The binder covers a patch of β-strands and neighbouring loops on bL21, a protein of the bacterial large ribosomal subunit. The strands offer hydrophobic leucine, valine and phenylalanine side chains among polar ones, while the loops bring a run of acidic residues and exposed backbone. The design is an 80-residue minibinder that meets this surface with its first and third helices.

Target sequence: MLAVIELGGNQFTVKVGDVIDVKKQDKEVNATITTQALLISDEEGKDTKVGTPTIGGSKVELKVLEQLKGEKVRVFKMKSKKRHMKNRGFRPHITKLEILSIA

Starting binder: SPEAAREARRIILQIIRVLLEIRRGNGRDLRRLFREAERLIRELQRFANEPRFRRYRESIRRLVPAFRREVREYERLLRQ

A model of the two together, with the target as the first chain:
């Protein structure tokens, strides 16, 4: 079974057992996230349901595998030569998820 | 319109079948499958611009990026 889901403002084509990286989800490692599907199809592509935009009653369960932080960047430039030093660590916070079930 | 819905589902079904073949991939036909996937995805994207598909327009606009991400991610992994 194949599904399309939306998490963190991005869309992903997934099957059970897939691992995806999404924008940070505020959940602990091993917690479960549930969302509705935008599309669900069988593995042969014979029967496909398409949402408008989500499929009512659909359920995709995901497990949080890791909470990842972007790399830290130390700024070594002197403050007097640069007036501000905001957001030197432009790192996306990433949540790694495993697809547990599609229904 | 029932005809529009049937037509959109046909193209989506074809895309899904190509993506499933890519996932099964043996590495020998993947360039052809990538080209076919891109062709079908463009066709689906054109449907979002037609008035008769208005009910599915938002779904199509969300599905297209998902399908393209799948093709590009798999293509990237195979080049390694």
């Amino acid at each position: 079974m194949l599904a399309v889901i939306e998490l963190g403002g991005n869309q992903f084509t997934v099957k059970v057992g897939d691992v995806i990286d999404v924008k940070k989800q505020d959940k602990e490692v091993n917690a479960t996230i549930t969302t509705q599907a935008l599309l669900i199809s069988d593995e042969e592509g014979k029967d496909t349901k398409v949402g408008t935009p989500t499929i009512g009653g659909s359920k995709v369960e995901l497990k949080v595998l890791e909470q990842l932080k972007g790399e830290k960047v130390r700024v070594f430039k002197m403050k007097s030569k640069k007036r501000h030093m905001k957001n030197r660590g432009f790192r996306p916070h990433i949540t790694k998820l495993e697809i547990l079930s599609i229904a | 319109s029932p005809e529009a819905a049937r037509e959109a589902r046909r193209i989506i079904l074809q895309i899904i079948r190509v993506l499933l073949e890519i996932r099964r991939g043996n590495g020998r036909d993947l360039r052809r499958l990538f080209r076919e996937a891109e062709r079908l995805i463009r066709e689906l994207q054109r449907f979002a611009n037609e008035p008769r598909f208005r009910r599915y327009r938002e779904s199509i606009r969300r599905l297209v990026p998902a399908f393209r991400r799948e093709v590009r991610e798999y293509e990237r992994l195979l080049r390694q």

All structures here, and all outcomes judged from their interfaces, are computed rather than measured. Each round makes one edit to the current lead, the best design so far, which at first is the starting binder.

## Round 1: Tyrosine at position 70

Tyrosine in place of Glu70, on the binder's third helix, is predicted to be neutral. Both side chains rest against the target's Thr13, so the ring seems able to stand in for glutamate. The binder's Leu20 loses contact with target Glu44, and its Arg23 loses a hydrogen bond to the backbone of target Thr13, with no clear net cost. The current lead keeps Glu70.

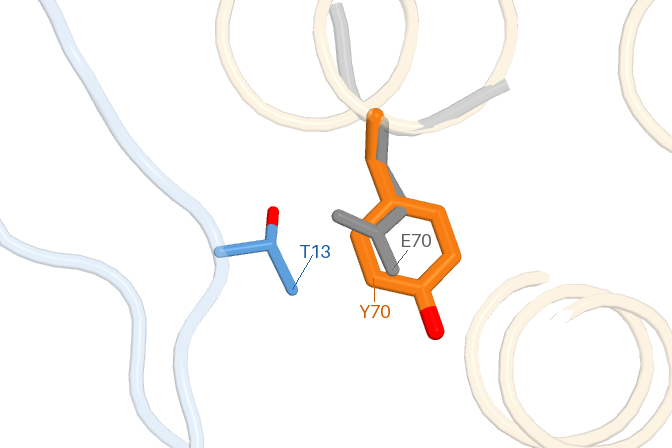
Tyrosine (orange) in place of Glu70 (gray), beside the target's Thr13 (blue). Here and below, any dashes link polar atoms that lie close in one sampled model; the text goes by what most predictions agree on, which may be fewer bonds.

## Round 2: Methionine at position 63

With methionine in place of Leu63 on the third helix, computed binding goes down. Leucine lies against two hydrophobic strand residues of the target, Val4 and Leu39, and methionine holds only Leu39. The binder's Ile16 also slips off target Leu2, and its Leu20 off target Glu44. Since methionine is hydrophobic too, the likely difference is shape, with branched leucine fitting better than a long, flexible chain. Leu63 stays.

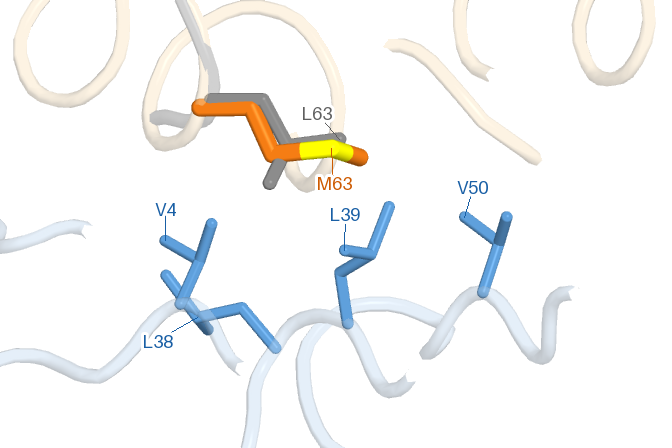
Methionine in place of Leu63, with target residues Val4, Leu38, Leu39 and Val50.

## Round 3: Serine at position 16

Serine in place of Ile16, on the first helix, is predicted to be strongly deleterious. Isoleucine nestles among the target's Leu2, Leu39 and Ser41. The serine variant cannot be placed reliably on the target, so its contacts are unknown, but a small polar side chain would plausibly leave those leucines poorly covered. The edit is dropped.

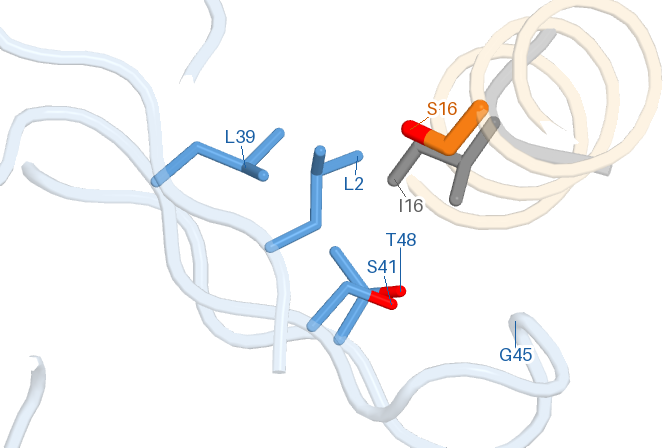
Serine in place of Ile16, laid onto the earlier design's pose near target Leu2, Leu39 and Ser41.

## Round 4: Serine at position 66

A design with serine in place of Ala66, on the third helix, is expected to be a much weaker binder. Alanine sits against the target's Val4, Gln11 and Phe12, and its backbone forms a hydrogen bond with target Thr13. Serine adds only a hydroxyl, yet the prediction no longer settles on a trustworthy complex. One possible reason is the cost of burying a polar group in a tight space without a partner. Ala66 remains.

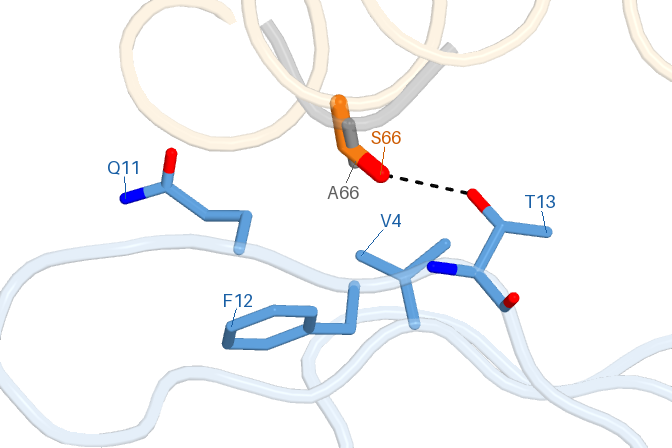
Serine in place of Ala66, among the target's Val4, Gln11, Phe12 and Thr13.

## Round 5: Glutamate at position 69

Glutamate in place of Arg69, further along the third helix, is predicted to be deleterious. Arginine donates a hydrogen bond to the backbone of target Gln11 and lies against target Phe12. Glutamate makes no lasting contact, and the binder's Ala66 loses touch with Phe12 as well. The shorter, acidic side chain probably lacks both the reach and the donor groups this spot calls for, and it is not kept.

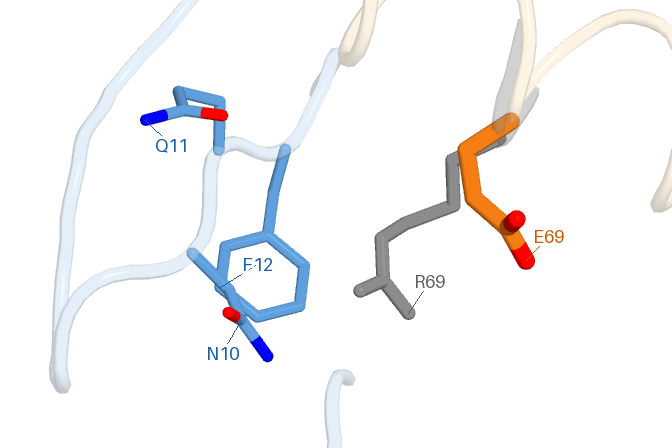
Glutamate in place of Arg69, with the target's Asn10, Gln11 and Phe12.

## Round 6: Tyrosine at position 13

With tyrosine in place of Leu13 on the first helix, computed binding goes up sharply. Leucine leans on the target's loop residues Gly45 and Lys46, whereas tyrosine meets Thr48 on a target strand. On the third helix, the binder's Leu63 also picks up target Leu38. A strand residue may offer a steadier footing than the loop, and threonine's partly polar surface is a reasonable match for tyrosine. This design becomes the current lead.

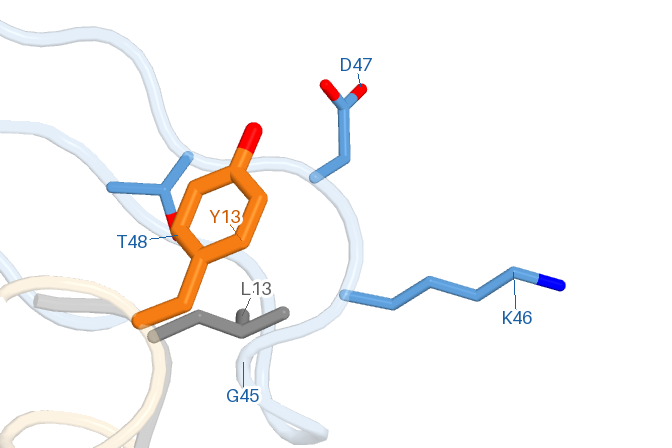
Tyrosine in place of Leu13, alongside target Gly45, Lys46, Asp47 and Thr48.

## Round 7: Aspartate at position 13

Aspartate in place of the new Tyr13 is predicted to be beneficial. Where the ring rests on target Thr48, aspartate forms a hydrogen bond with it. One helical turn away, the binder's Arg17 now lies against target Gly45 and hydrogen-bonds to its backbone.

Tyrosine and aspartate differ greatly in size and charge, so what they share, contact with target Thr48, seems to matter more than bulk. The short carboxylate may also leave room for the arginine to settle against the loop. The Asp13 design takes over as the current lead.

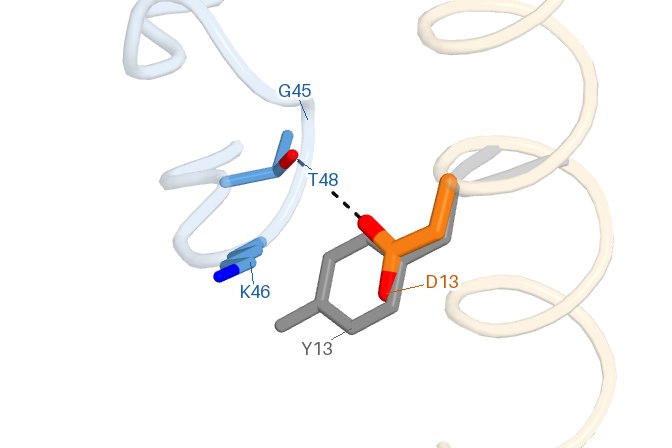
Aspartate in place of Tyr13, near the target's Gly45, Lys46 and Thr48.

## Round 8: Alanine at position 63

Alanine in place of Leu63 is expected to give a much weaker binder. Leucine's contacts with target Val4 and Leu39 shrink to a graze of Val4. The first helix rearranges too: its Ile12 trades target Val50 for Leu39 and Thr48, its Arg9 reaches Thr48, and its Ile16 leaves Leu39. The binder's Arg62 also parts from target Pro53. The new contacts apparently cannot make up for the missing hydrophobic bulk, and the current lead keeps leucine.

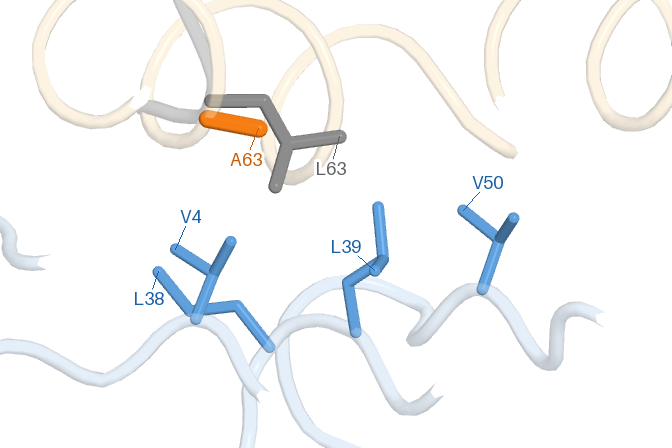
Alanine in place of Leu63, facing target Val4, Leu38, Leu39 and Val50.

## Round 9: Isoleucine at position 66

Computed binding goes down steeply with isoleucine in place of Ala66. The larger residue still meets target Val4 and Gln11, but gives up Phe12 and the hydrogen bond to Thr13. The binder's Ile16 loses target Leu2. Its Arg23 loses both a hydrogen bond to target Thr13 and its packing against target Lys15, while ending up near that lysine's like charge.

With serine and isoleucine both faring badly, the position seems to need a side chain that is small as well as nonpolar. Ala66 is retained.

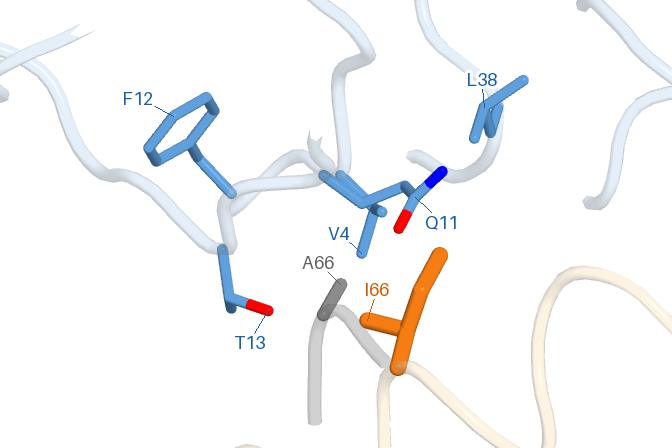
Isoleucine in place of Ala66, with target Val4, Gln11, Phe12, Thr13 and Leu38.

## Round 10: Glutamine at position 73

Glutamine in place of Glu73, on the third helix, leaves computed binding essentially unchanged. Neither side chain holds a consistent contact with the target, which probably explains why removing the charge matters so little. The binder's Pro65 gains a contact with target Gln11 to no evident advantage, and the edit is not carried forward.

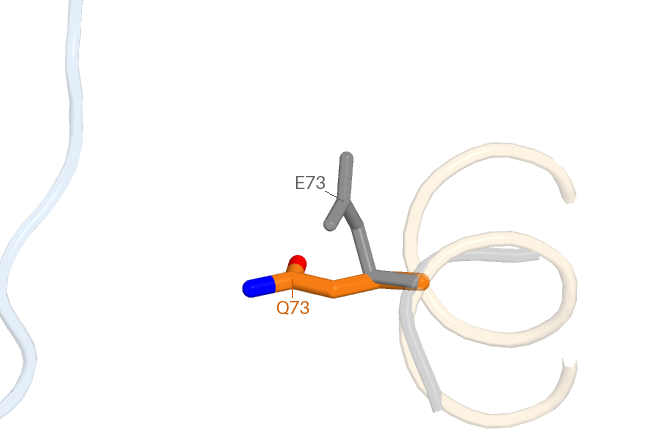
Glutamine in place of Glu73, with no target residue near enough to be drawn.

## Round 11: Aspartate at position 59

Aspartate in place of Ser59, on the third helix, is predicted to be highly deleterious. Serine's hydroxyl forms a hydrogen bond with the backbone of Gly51 in a target loop. The variant has no dependable bound arrangement, so any explanation rests on chemistry alone. A carboxylate is bulkier, cannot donate a hydrogen bond as serine can, and would sit poorly against a backbone carbonyl. Ser59 stays.

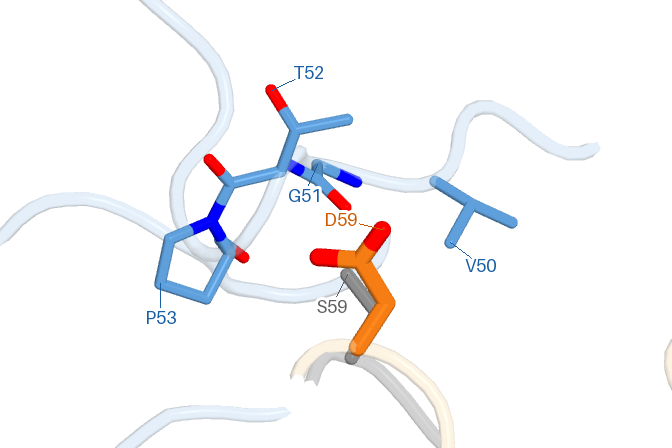
Aspartate in place of Ser59, laid onto the earlier design's pose beside target Val50, Gly51, Thr52 and Pro53.

## Round 12: Leucine at position 67

With leucine in place of Phe67 on the third helix, the design is expected to be a far weaker binder. Phenylalanine only brushes the target's Val4, Thr13 and Leu39, yet without it the binder's position on the target becomes uncertain. Such light contacts do not explain so large an effect. The ring may brace the binder's own helices or support neighbouring interface residues. The current lead keeps Phe67.

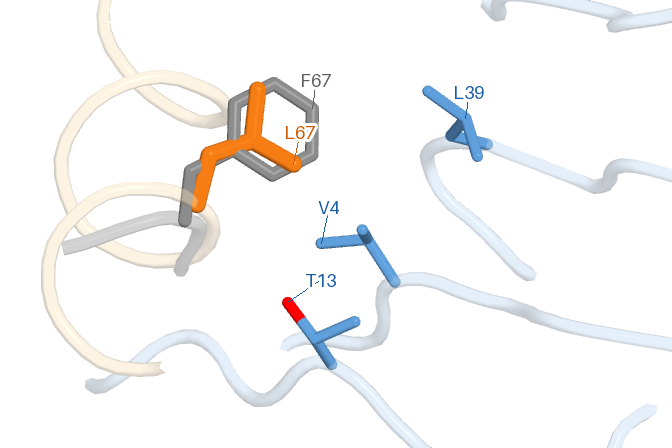
Leucine in place of Phe67, with the target's Val4, Thr13 and Leu39.

## Round 13: Isoleucine at position 20

Isoleucine in place of Leu20, on the first helix, is predicted to be deleterious. Leucine rests against Glu44 in the target's acidic loop, and isoleucine touches both Glu43 and Glu44, so the contacts alone do not account for the result. Isoleucine branches closer to the backbone, which may suit this stretch of helix less well. The edit is set aside.

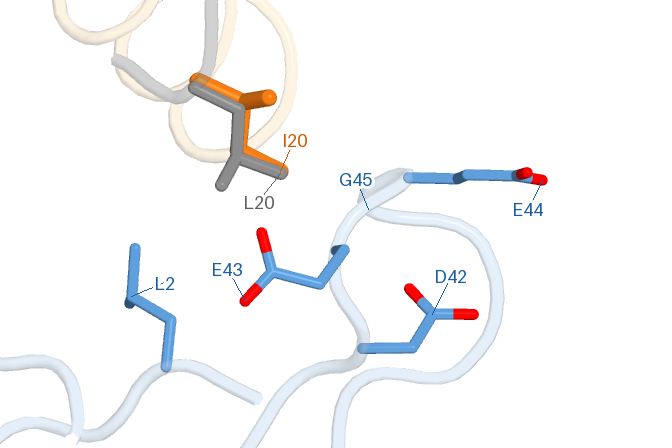
Isoleucine in place of Leu20, near target Leu2, Asp42, Glu43, Glu44 and Gly45.

## Round 14: Tryptophan at position 9

With tryptophan in place of Arg9, early in the first helix, computed binding goes down. Arginine only skims target Thr48 and Val50, while tryptophan makes fuller contact with Val50. That gain leaves the decline unexplained, though a large aromatic group at the rim of the interface may stay partly exposed to water, where arginine is comfortable. Arg9 remains.

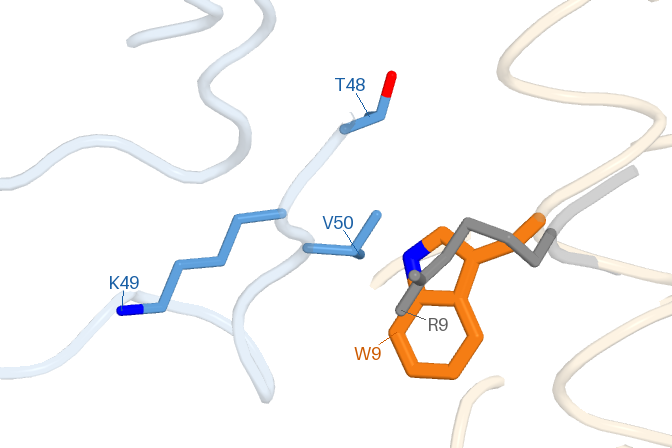
Tryptophan in place of Arg9, next to target Thr48, Lys49 and Val50.

## Round 15: Methionine at position 63, with Asp13

Methionine in place of Leu63, now in the design carrying Asp13, is expected to make a much weaker binder. As in round 2, it keeps target Leu39 and loses Val4. Here it also reaches target Val50, while the binder's Ile12 loses Val50 and its Ile16 loses Leu39, suggesting that methionine crowds its neighbours. New contacts from binder Ile16 to target Ser41 and from binder Tyr56 to target Thr52 do not compensate, and leucine stays.

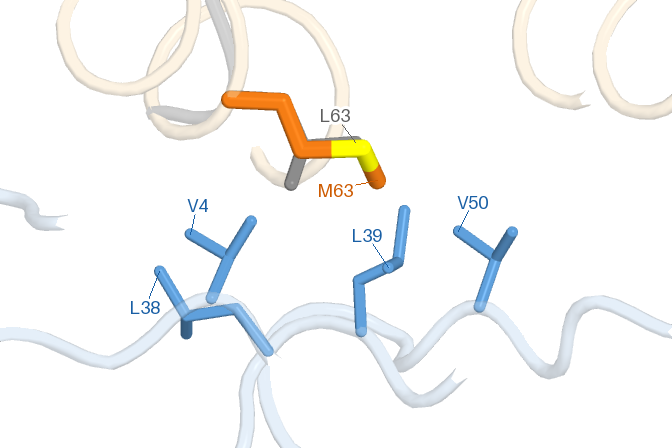
Methionine in place of Leu63, shown with the target's Val4, Leu38, Leu39 and Val50.

## Round 16: Asparagine at position 70

Asparagine in place of Glu70 is predicted to be strongly deleterious. It still touches target Thr13, and the losses appear on the first helix, where Ile12 leaves target Val50 and Ile16 leaves target Leu2 and Leu39. The binder's Arg23 also comes close to the like charge of target Lys15.

Uncharged tyrosine is tolerated here in the starting binder, so the lost charge is unlikely to be the whole story. Asparagine's shorter reach may change how the binder sits. Glu70 is kept.

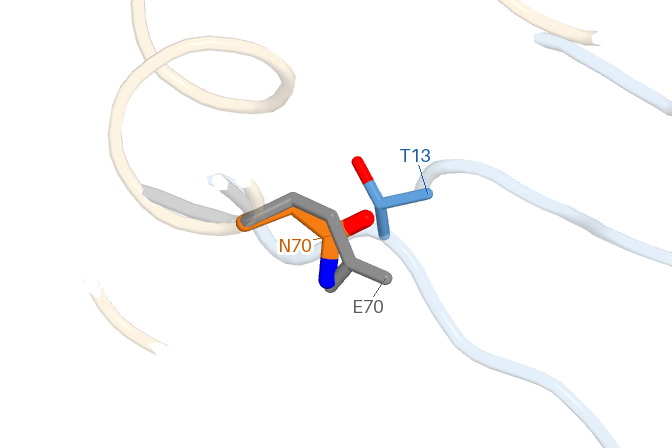
Asparagine in place of Glu70, beside the target's Thr13.

## What the predictions favor

The best design overall is the one from round 7: SPEAAREARRIIDQIIRVLLEIRRGNGRDLRRLFREAERLIRELQRFANEPRFRRYRESIRRLVPAFRREVREYERLLRQ

It differs from the start only by aspartate in place of Leu13, reached by way of tyrosine. It is expected to be a much stronger binder than the starting design, and its interface is predicted with confidence.

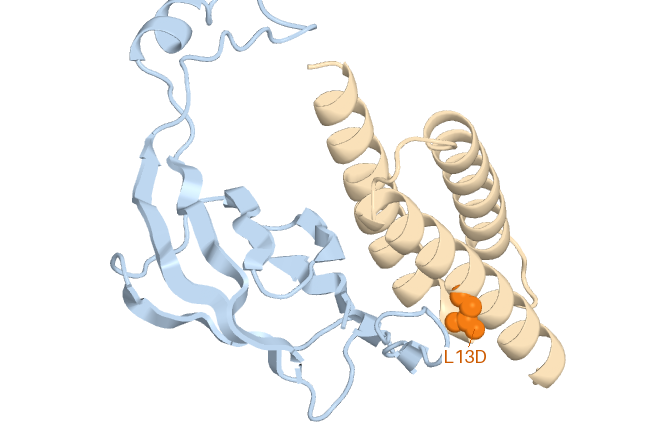
The whole final complex, with the target pale blue, the binder pale orange and aspartate in place of Leu13 as orange spheres.

The predictions favor a closely fitted hydrophobic centre. The binder's Ile16 covers target Leu2 and Leu39, its Leu63 spans target Val4 and Leu39, and its Ile12, never edited here, covers target Val50. Binder position 66 does best with small, nonpolar alanine, and position 67 with phenylalanine despite its slight contact with the target.

Around that centre, they favor polar side chains with the reach and chemistry to form hydrogen bonds. The binder's Asp13 pairs with target Thr48, while its Ser59 and Arg69 bond to the target backbone at Gly51 and Gln11. Its Arg17, Arg23 and Arg24 add further backbone bonds, and its Arg23 and Arg62 form salt bridges with target Asp18 and Glu6, though no edit tests these four arginines.

In the binder, the predictions argue against shrinking Ile16 or Leu63, swapping Leu20 or Leu63 for a differently shaped hydrophobic residue, enlarging Ala66, shortening Glu70 to asparagine, or putting an acid at position 59 or 69. Nor is extra contact enough by itself, as tryptophan at position 9 shows. As modelled, this target wants snug, branched side chains over its strands, alanine where the helix lies close, and well-placed hydrogen bonds around the edge.